# Editing a nanobody against the UPF0473 protein HMPREF9430_01662

The surface this nanobody covers has three parts: an exposed strand edge, a helix bearing hydrophobic side chains, and flanking loops rich in acidic residues. It belongs to the UPF0473 protein HMPREF9430_01662 from Erysipelotrichia, and the sequence shown may be one domain of it. Every structure and outcome here reflects a computed view of the interface, with nothing measured in a lab.

Target sequence: MIENNTMMITDDAGNEHEVEILLTFENDDKTKKYVLFTDPNDEEGNVYAYSYNEDGSMDEVIDEEEWEMCQEVLGAFISEDDGE

Starting nanobody: EVQLVESGGGLVQPGGSLRLSCAASGFMFKLYSMSWVRQAPGKGLEWVATIRANSGNTDYVDSVQGRFTISRDNAKKSLYLQMNSLRAEDTAVYYCAREGLKINGRDDIGDKRGQGTLVTVSS

Co-folded model of the target and the binder:
């Protein structure tokens, strides 16, 4: 059983730190993958949404339609976690 | 179904103490910053205190600073408010509130407030 779901991210200066993954998913035609995560260093409490590039790097989700998809997926995910 | 159920309210004399509890269900409690807000009779909602999901940092409205303590237990999916040195002006319905989430700093998701628990401070 996986008790901790985290990944390392690299900032602009090349420093790495650990963030907590909420979920990953693919778009409907499975051409693009996304990750939603939280950052324990972020006192603002934001959820971060990034997409994966072909080379394995990640870009912030900026596109309005992609952002709305992330919002819908997160909302469904949160609603399904009623037994923890 | 998201539920927030407050308890622990009652009648207390000035200078007294109460501990409010909020039982959460139907969502990932640990993901959300949580707040207490209150509404005095005939008044609007007033923010009281917040505890952050990520850092556990707390903030309070000036009028309760040093008297109230917000805390949480993620394993029990519970939020608490310890209220000491209560005053007549603390009389209100107290609500447990789940803060909405932002994605990449945009738009809140899923604000929710419980039904409230009444605290009456009266000599």

Numbering runs sequentially along each chain and follows no antibody scheme. The binder's CDR1 loop lies against target L22, F77 and I78, and CDR2 meets the acidic loop around target E43. CDR3 pairs with the strand at target V47 and reaches the helix at target W67. All edits are in the binder, and each variant is built on and compared with the current lead, the best design so far.

## L31->V/Y32->T/R106->H

How does binding shift, if at all, with L31->V/Y32->T/R106->H? It is predicted to shift downward, so the start remains the current lead.

Binder L31 rests on target L22 and I78, and binder Y32 also touches that isoleucine. Binder R106 forms a salt bridge with target E64 and lies against W67. Smaller side chains may loosen both loops, but the variant cannot be placed reliably, and no single edit can be blamed.

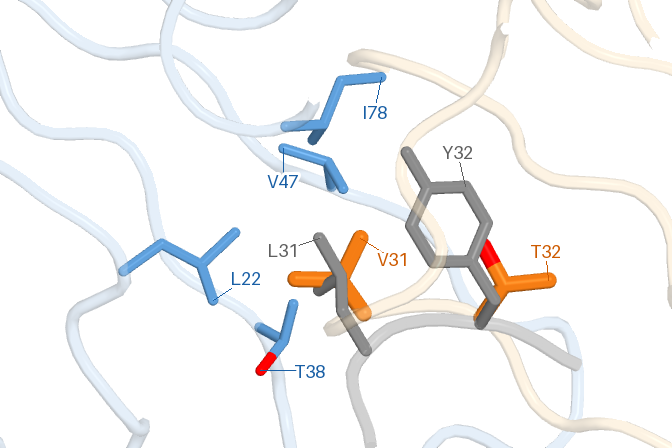
L31->V/Y32->T, with old side chains in gray, new ones in orange, and target L22, T38, V47 and I78 in blue. In every panel, a dashed line is a polar contact in that particular model; the discussion ignores those that don't recur across predictions.

## K30->R/Y32->F

Is there any binding benefit from K30->R/Y32->F? Yes, a large predicted benefit, and both CDR1 edits are carried forward.

Binder K30's salt bridge to target E20 gives way to an arginine with no stable partner, while F32 keeps the tyrosine's contact with target I78. Backbone hydrogen bonds appear from binder M28 to target I78 and from binder K102 to target G45. Binder K77 pairs with target D82, although binder L101 leaves target V47. Dropping the hydroxyl may help CDR1 settle on a hydrophobic patch, but neither edit is tested alone.

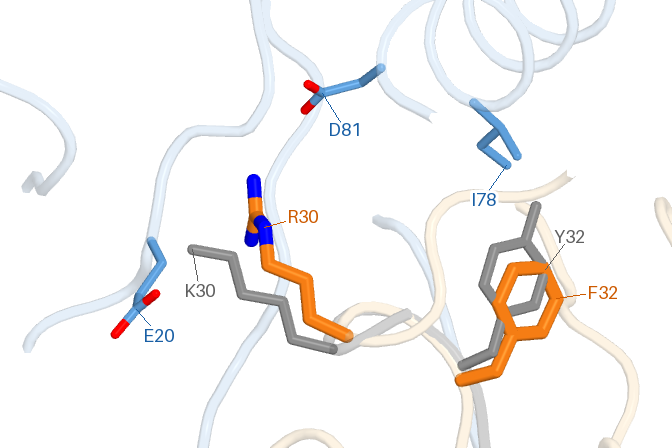
K30->R/Y32->F beside target E20, I78 and D81.

## G105->R

Does G105->R weaken binding? No, predicted binding looks about the same, and the current lead keeps its glycine.

Either residue at this CDR3 position hydrogen-bonds to target N46 through its backbone, which may explain why the side chain matters little. The salt bridge from binder K77 to target D82 disappears without evident cost.

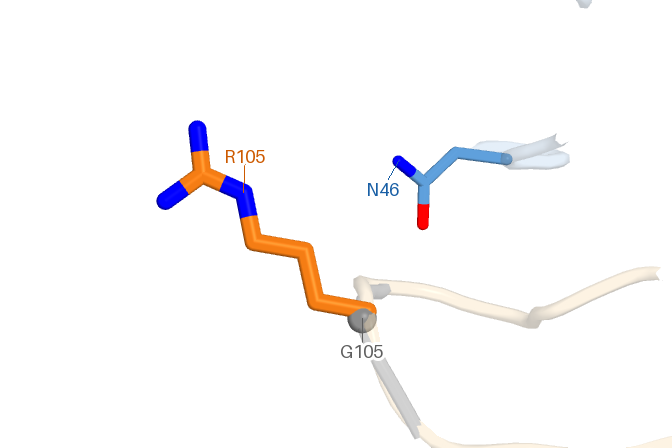
G105->R beside target N46.

## L31->F

Briefly, what does L31->F do to binding? It greatly impairs predicted binding, so leucine stays.

The ring keeps contact with target L22 but trades I78 for F77. Binder N54, K77 and K102 also lose contacts with target D39, D82 and G45, respectively. Such scattered losses suggest that extra bulk here changes how the whole binder sits.

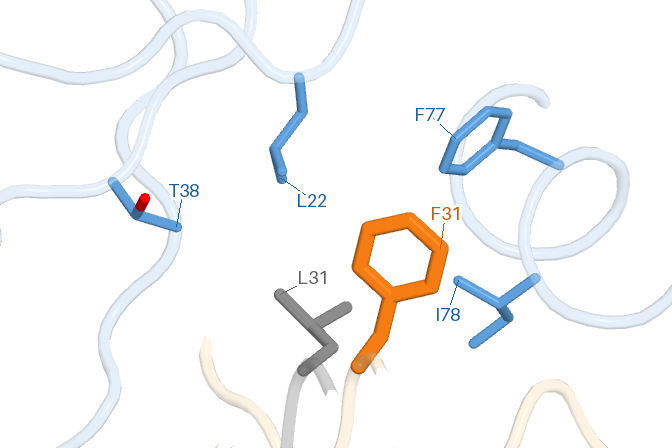
L31->F among target L22, T38, F77 and I78.

## N104->F

Which way, if any, does N104->F move binding? It moves sharply downward in the prediction, and the edit is dropped.

In CDR3, N104 pairs backbone to backbone with target V47, hydrogen-bonds to the backbones of target A49 and V61, and fits against A49 and E60. The variant has no dependable modelled placement. Phenylalanine lacks the amide and is much larger, so it probably cannot fill this polar niche.

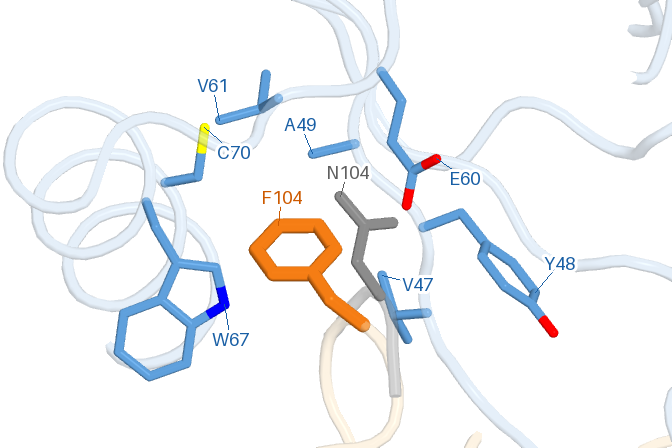
N104->F with nearby target residues, including V47, A49, E60 and V61.

## R52->H

Does binding gain anything from R52->H? Yes, a gain is predicted, and this variant becomes the current lead.

In CDR2, the arginine's salt bridge with target E43 is replaced by histidine packing against the same residue. Binder S55 now touches target E43 too, and binder K102 meets target N46, while binder K77 loses its bridge to target D82. A compact ring may let CDR2 fit more closely, outweighing the lost charge pairs.

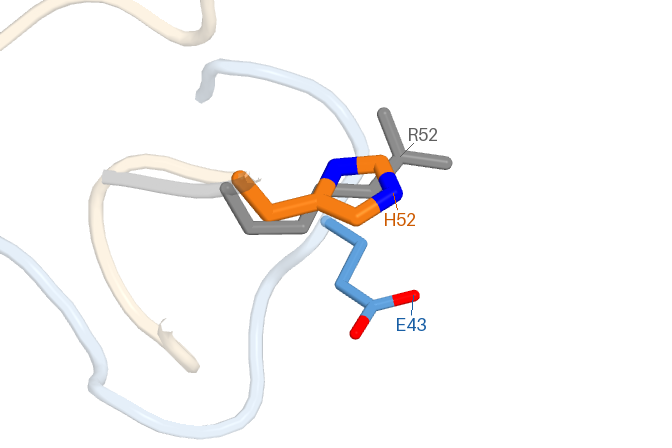
R52->H beside target E43.

## L101->I

Does L101->I weaken binding? Yes, it is predicted to, and the current lead is unchanged.

This CDR3 side chain moves from target G45 to V47, and binder N57 gains packing against target E43. These contacts do not explain the decline.

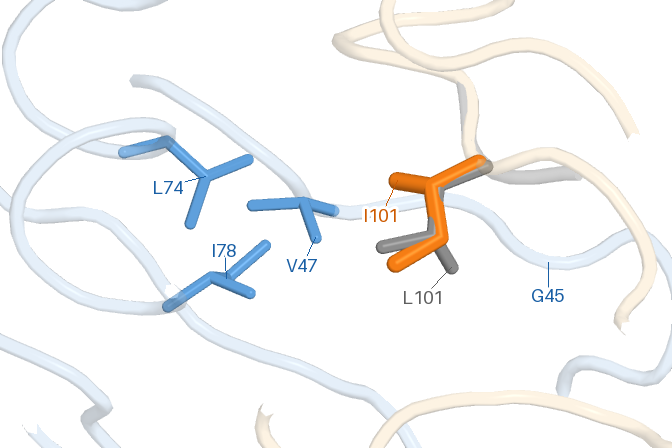
L101->I among target G45, V47, L74 and I78.

## M28->R/L101->I/D108->G

In short, how does M28->R/L101->I/D108->G affect binding? It improves predicted binding, and all three edits enter the current lead.

In CDR1, R28 preserves methionine's packing against target F77 and backbone pairing with I78. It adds salt bridges to target E80 and D82, a hydrogen bond to the F77 backbone, and wider packing. In CDR3, I101 again moves from target G45 to V47. G108 gives up aspartate's packing against target Q71 but hydrogen-bonds to it through the backbone.

Elsewhere, binder I109 gains target L74, and binder H52 bonds to the backbone of target E43. Binder L31 trades target L22 and I78 for F77. Arginine's long stem and charged tip seem suited to a hydrophobic patch bordered by acids, but D108->G could also account for the gain. L101->I, unfavorable alone, may simply be carried along.

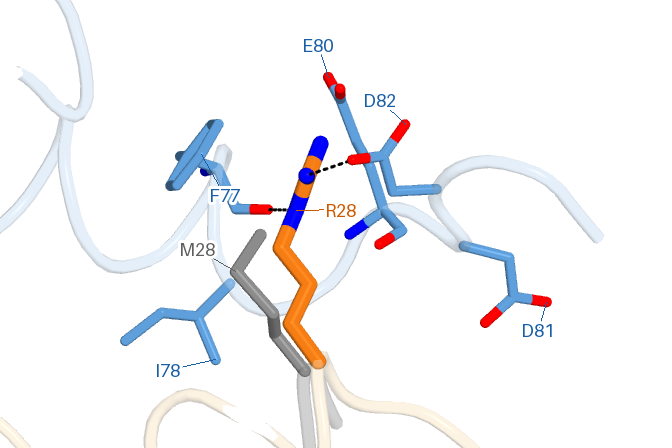
M28->R among target F77, I78, E80, D81 and D82.

## F27->L/R28->G

How does binding respond, if at all, to F27->L/R28->G? Predicted binding falls steeply, and neither CDR1 edit is kept.

Binder F27 only grazes the target, whereas L27 makes backbone hydrogen bonds with target I78 and E80. G28, however, loses the arginine's salt bridges, hydrogen bonds and packing, and merely brushes target I78. That loss is the likelier cause, though the edits are not separated.

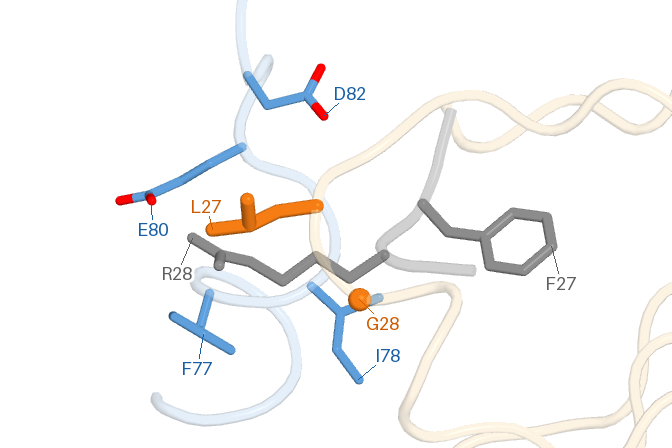
F27->L/R28->G beside target F77, I78, E80 and D82.

## R28->I/N54->F/N104->L

Is any binding benefit expected from R28->I/N54->F/N104->L? None. The combination is a large predicted liability and is set aside.

Binder I28 still lies against target F77 and I78 but cannot form salt bridges. In CDR2, F54 touches target T38 and P40 without asparagine's hydrogen bonds to the D39 and D42 backbones. Binder L104 retains backbone pairing with target V47 but loses the bonds to A49 and V61. Hydrophobic packing seems a poor substitute for these polar contacts taken together.

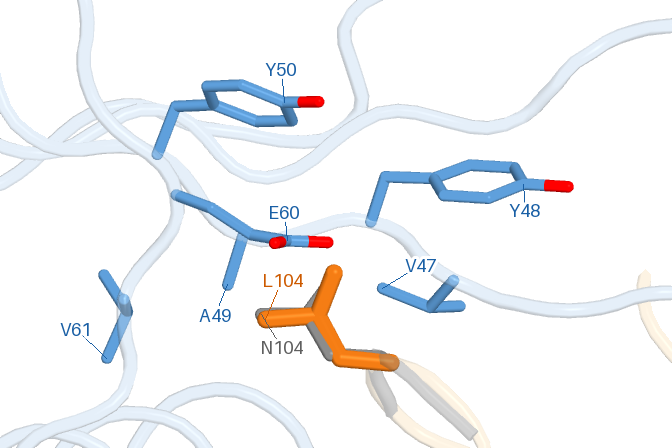
N104->L with nearby target residues, including V47, Y48, A49, E60 and V61.

## F32->L

Is binding weaker with F32->L? No, it looks essentially unaffected in the prediction, and the current lead retains phenylalanine.

Leucine only skims target I78, where the ring packed, but binder F27 now settles against that residue. This CDR1 neighbor may make up the difference.

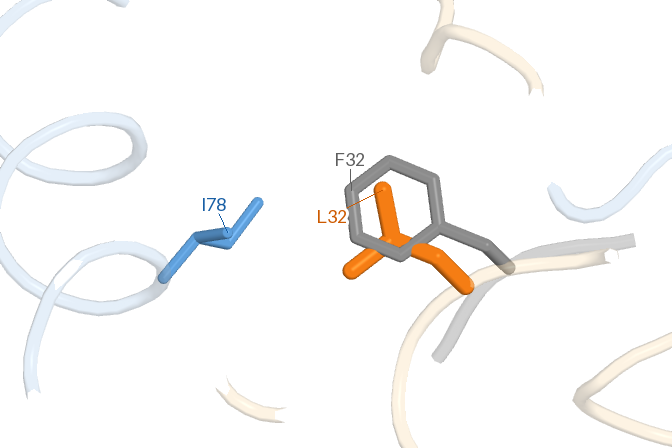
F32->L beside target I78.

## H52->R/N54->F/N104->F

Put briefly, what does H52->R/N54->F/N104->F mean for binding? It severely impairs predicted binding, so the current lead stands.

The original residues all hydrogen-bond to target backbone: binder H52 at E43, N54 at D39 and D42, and N104 along the strand and at V61. No trustworthy arrangement emerges for the variant. N104->F was very damaging alone and could be sufficient here, leaving the cost of the CDR2 edits unknown.

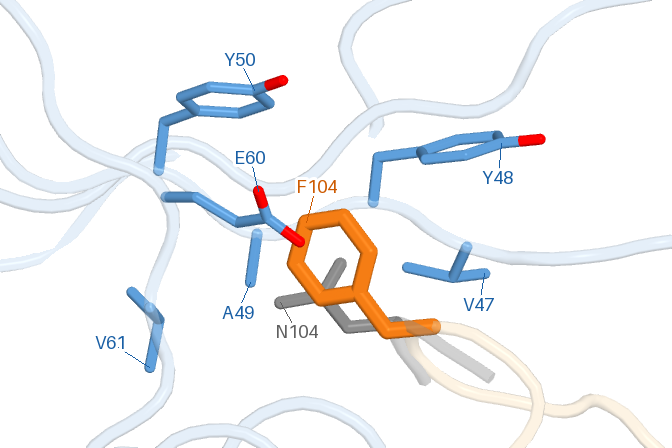
N104->F among target V47, Y48, A49, Y50, E60 and V61.

## H52->L/I109->L

What shift in binding, if any, comes with H52->L/I109->L? A large downward shift is predicted, and both edits are dropped.

Binder L52 still touches target E43 but lacks histidine's bond to its backbone, and binder N54 loses its packing against target P40. In CDR3, L109 contacts target L74 and I78 just as isoleucine does. The visible losses point toward CDR2, although the changed shape at position 109 may contribute.

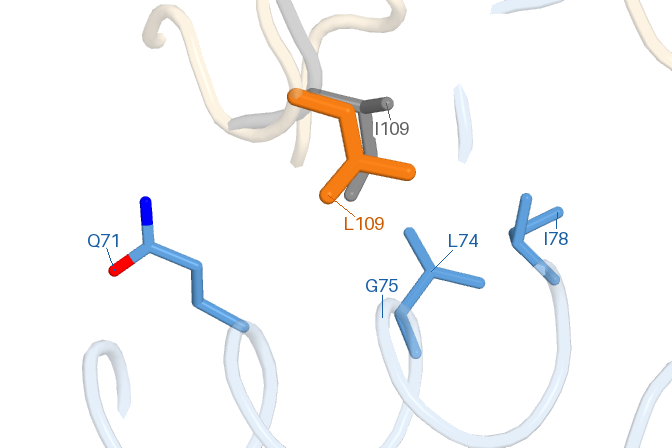
I109->L among target Q71, L74, G75 and I78.

## F27->L/N54->L

Does F27->L/N54->L offer any binding benefit? None. It is a predicted liability, and the current lead stays.

Binder position 27 remains at the fringe of the interface. Binder L54 rests against target T38, giving up contact with P40 and hydrogen bonds to the D39 and D42 backbones. Leucine is close to asparagine in size, so the missing amide is a plausible cause, though it is not isolated.

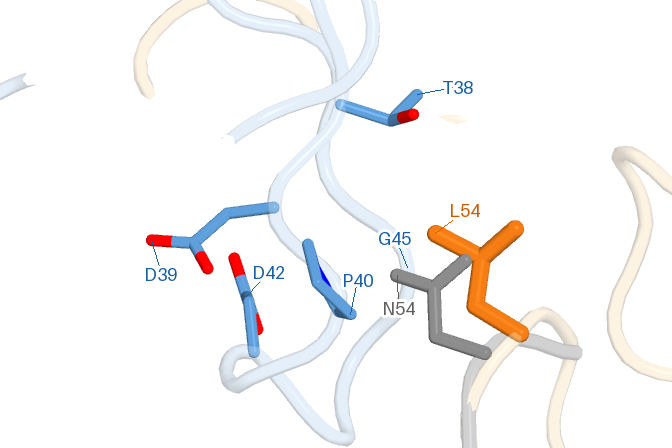
N54->L among target T38, D39, P40, D42 and G45.

## N54->K/I109->T

Does N54->K/I109->T weaken binding? Yes, in the prediction it does, and neither edit is adopted.

Binder K54 gains a salt bridge to target E20 and touches T38, but loses asparagine's bonds to the loop backbone. Binder T109 keeps target I78 and loses L74. The new charge pair apparently cannot repay the combined losses.

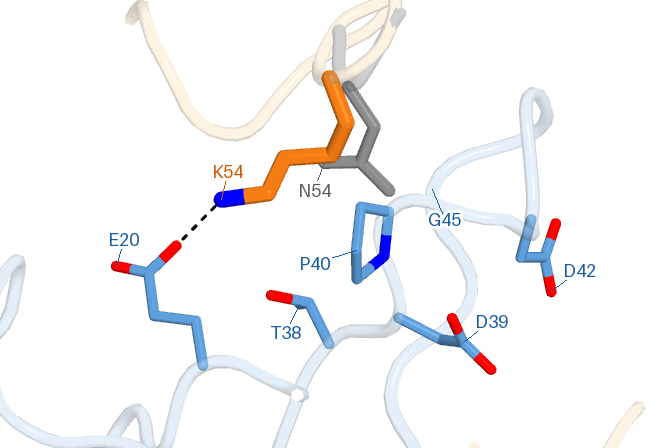
N54->K with nearby target residues, including E20, T38, D39 and D42.

## I101->T

In brief, what is the effect of I101->T on binding? It impairs predicted binding, so isoleucine stays.

Threonine exchanges packing against target V47 for a hydrogen bond to the backbone of target G45, and binder H52 loses its packing against target E43. This position probably prefers a larger, nonpolar side chain.

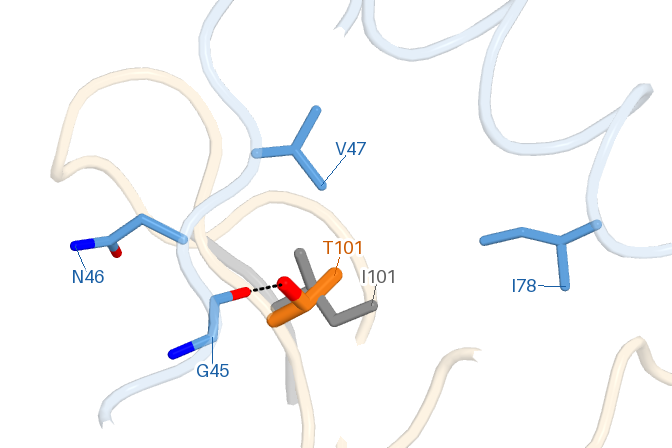
I101->T among target G45, N46, V47 and I78.

## S33->T/I103->Q

How, if at all, does binding change with S33->T/I103->Q? It is predicted to drop a long way, and the current lead holds.

In CDR1, either residue at position 33 only brushes the acidic loop. In CDR3, I103 nestles against target W67, Q71 and L74. Glutamine adds hydrogen bonds to the helix backbone and touches target A49 and C70, but loses L74. Binder R28 also loses its bridge to target D82. Burying an amide in this largely hydrophobic site may cost more than the new bonds return, though S33->T cannot be excluded.

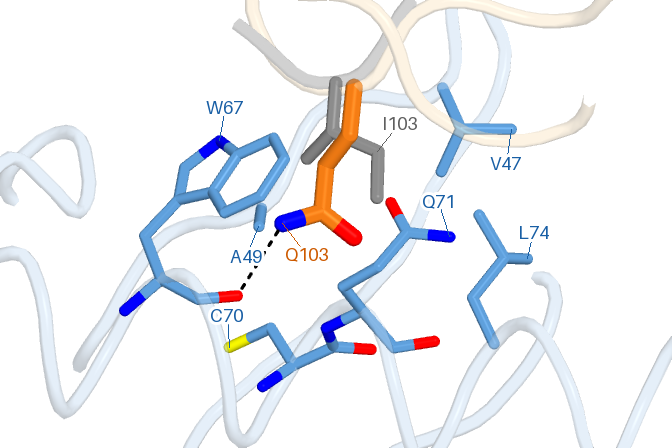
I103->Q among target V47, A49, W67, C70, Q71 and L74.

## M28->R/K30->R/Y32->F/R52->H/L101->I/D108->G

The best design overall carries these edits and is predicted to bind far better than the start. Its interface is modelled with confidence and includes salt bridges from binder R30 to target E20 and from binder framework residue K77 to target D81.

Final nanobody: EVQLVESGGGLVQPGGSLRLSCAASGFRFRLFSMSWVRQAPGKGLEWVATIHANSGNTDYVDSVQGRFTISRDNAKKSLYLQMNSLRAEDTAVYYCAREGIKINGRDGIGDKRGQGTLVTVSS

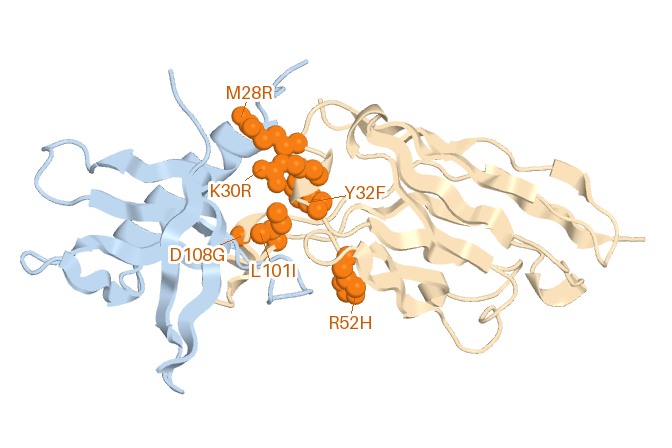
The whole final complex, with the target in pale blue, the binder in pale orange, and side chains that differ from the start as orange spheres.

## What this target wants from a binder

The predictions favor a CDR3 that pairs its backbone with target V47 and places a small amide, N104, against the backbones of target A49 and V61. Around it they favor aliphatic side chains at binder positions 101, 103 and 109, with the last two covering the helix near target L74.

In CDR1, they favor R28 spanning target F77 and the acidic E80 and D82, with leucine at binder position 31. In CDR2, they favor compact polar residues, H52 and N54, that bond to the acidic loop's backbone. Binder position 32 tolerates phenylalanine or leucine, and 105 tolerates glycine or arginine. The preferences at 28, 54, 103 and 109 rest on combined edits and are less certain.

The predictions argue against phenylalanine at binder positions 31 and 104, polar replacements at the aliphatic CDR3 positions, and hydrophobic replacements for side chains that bond to target backbone. Even on this acidic surface, they favor a close fit over simply adding positive charge.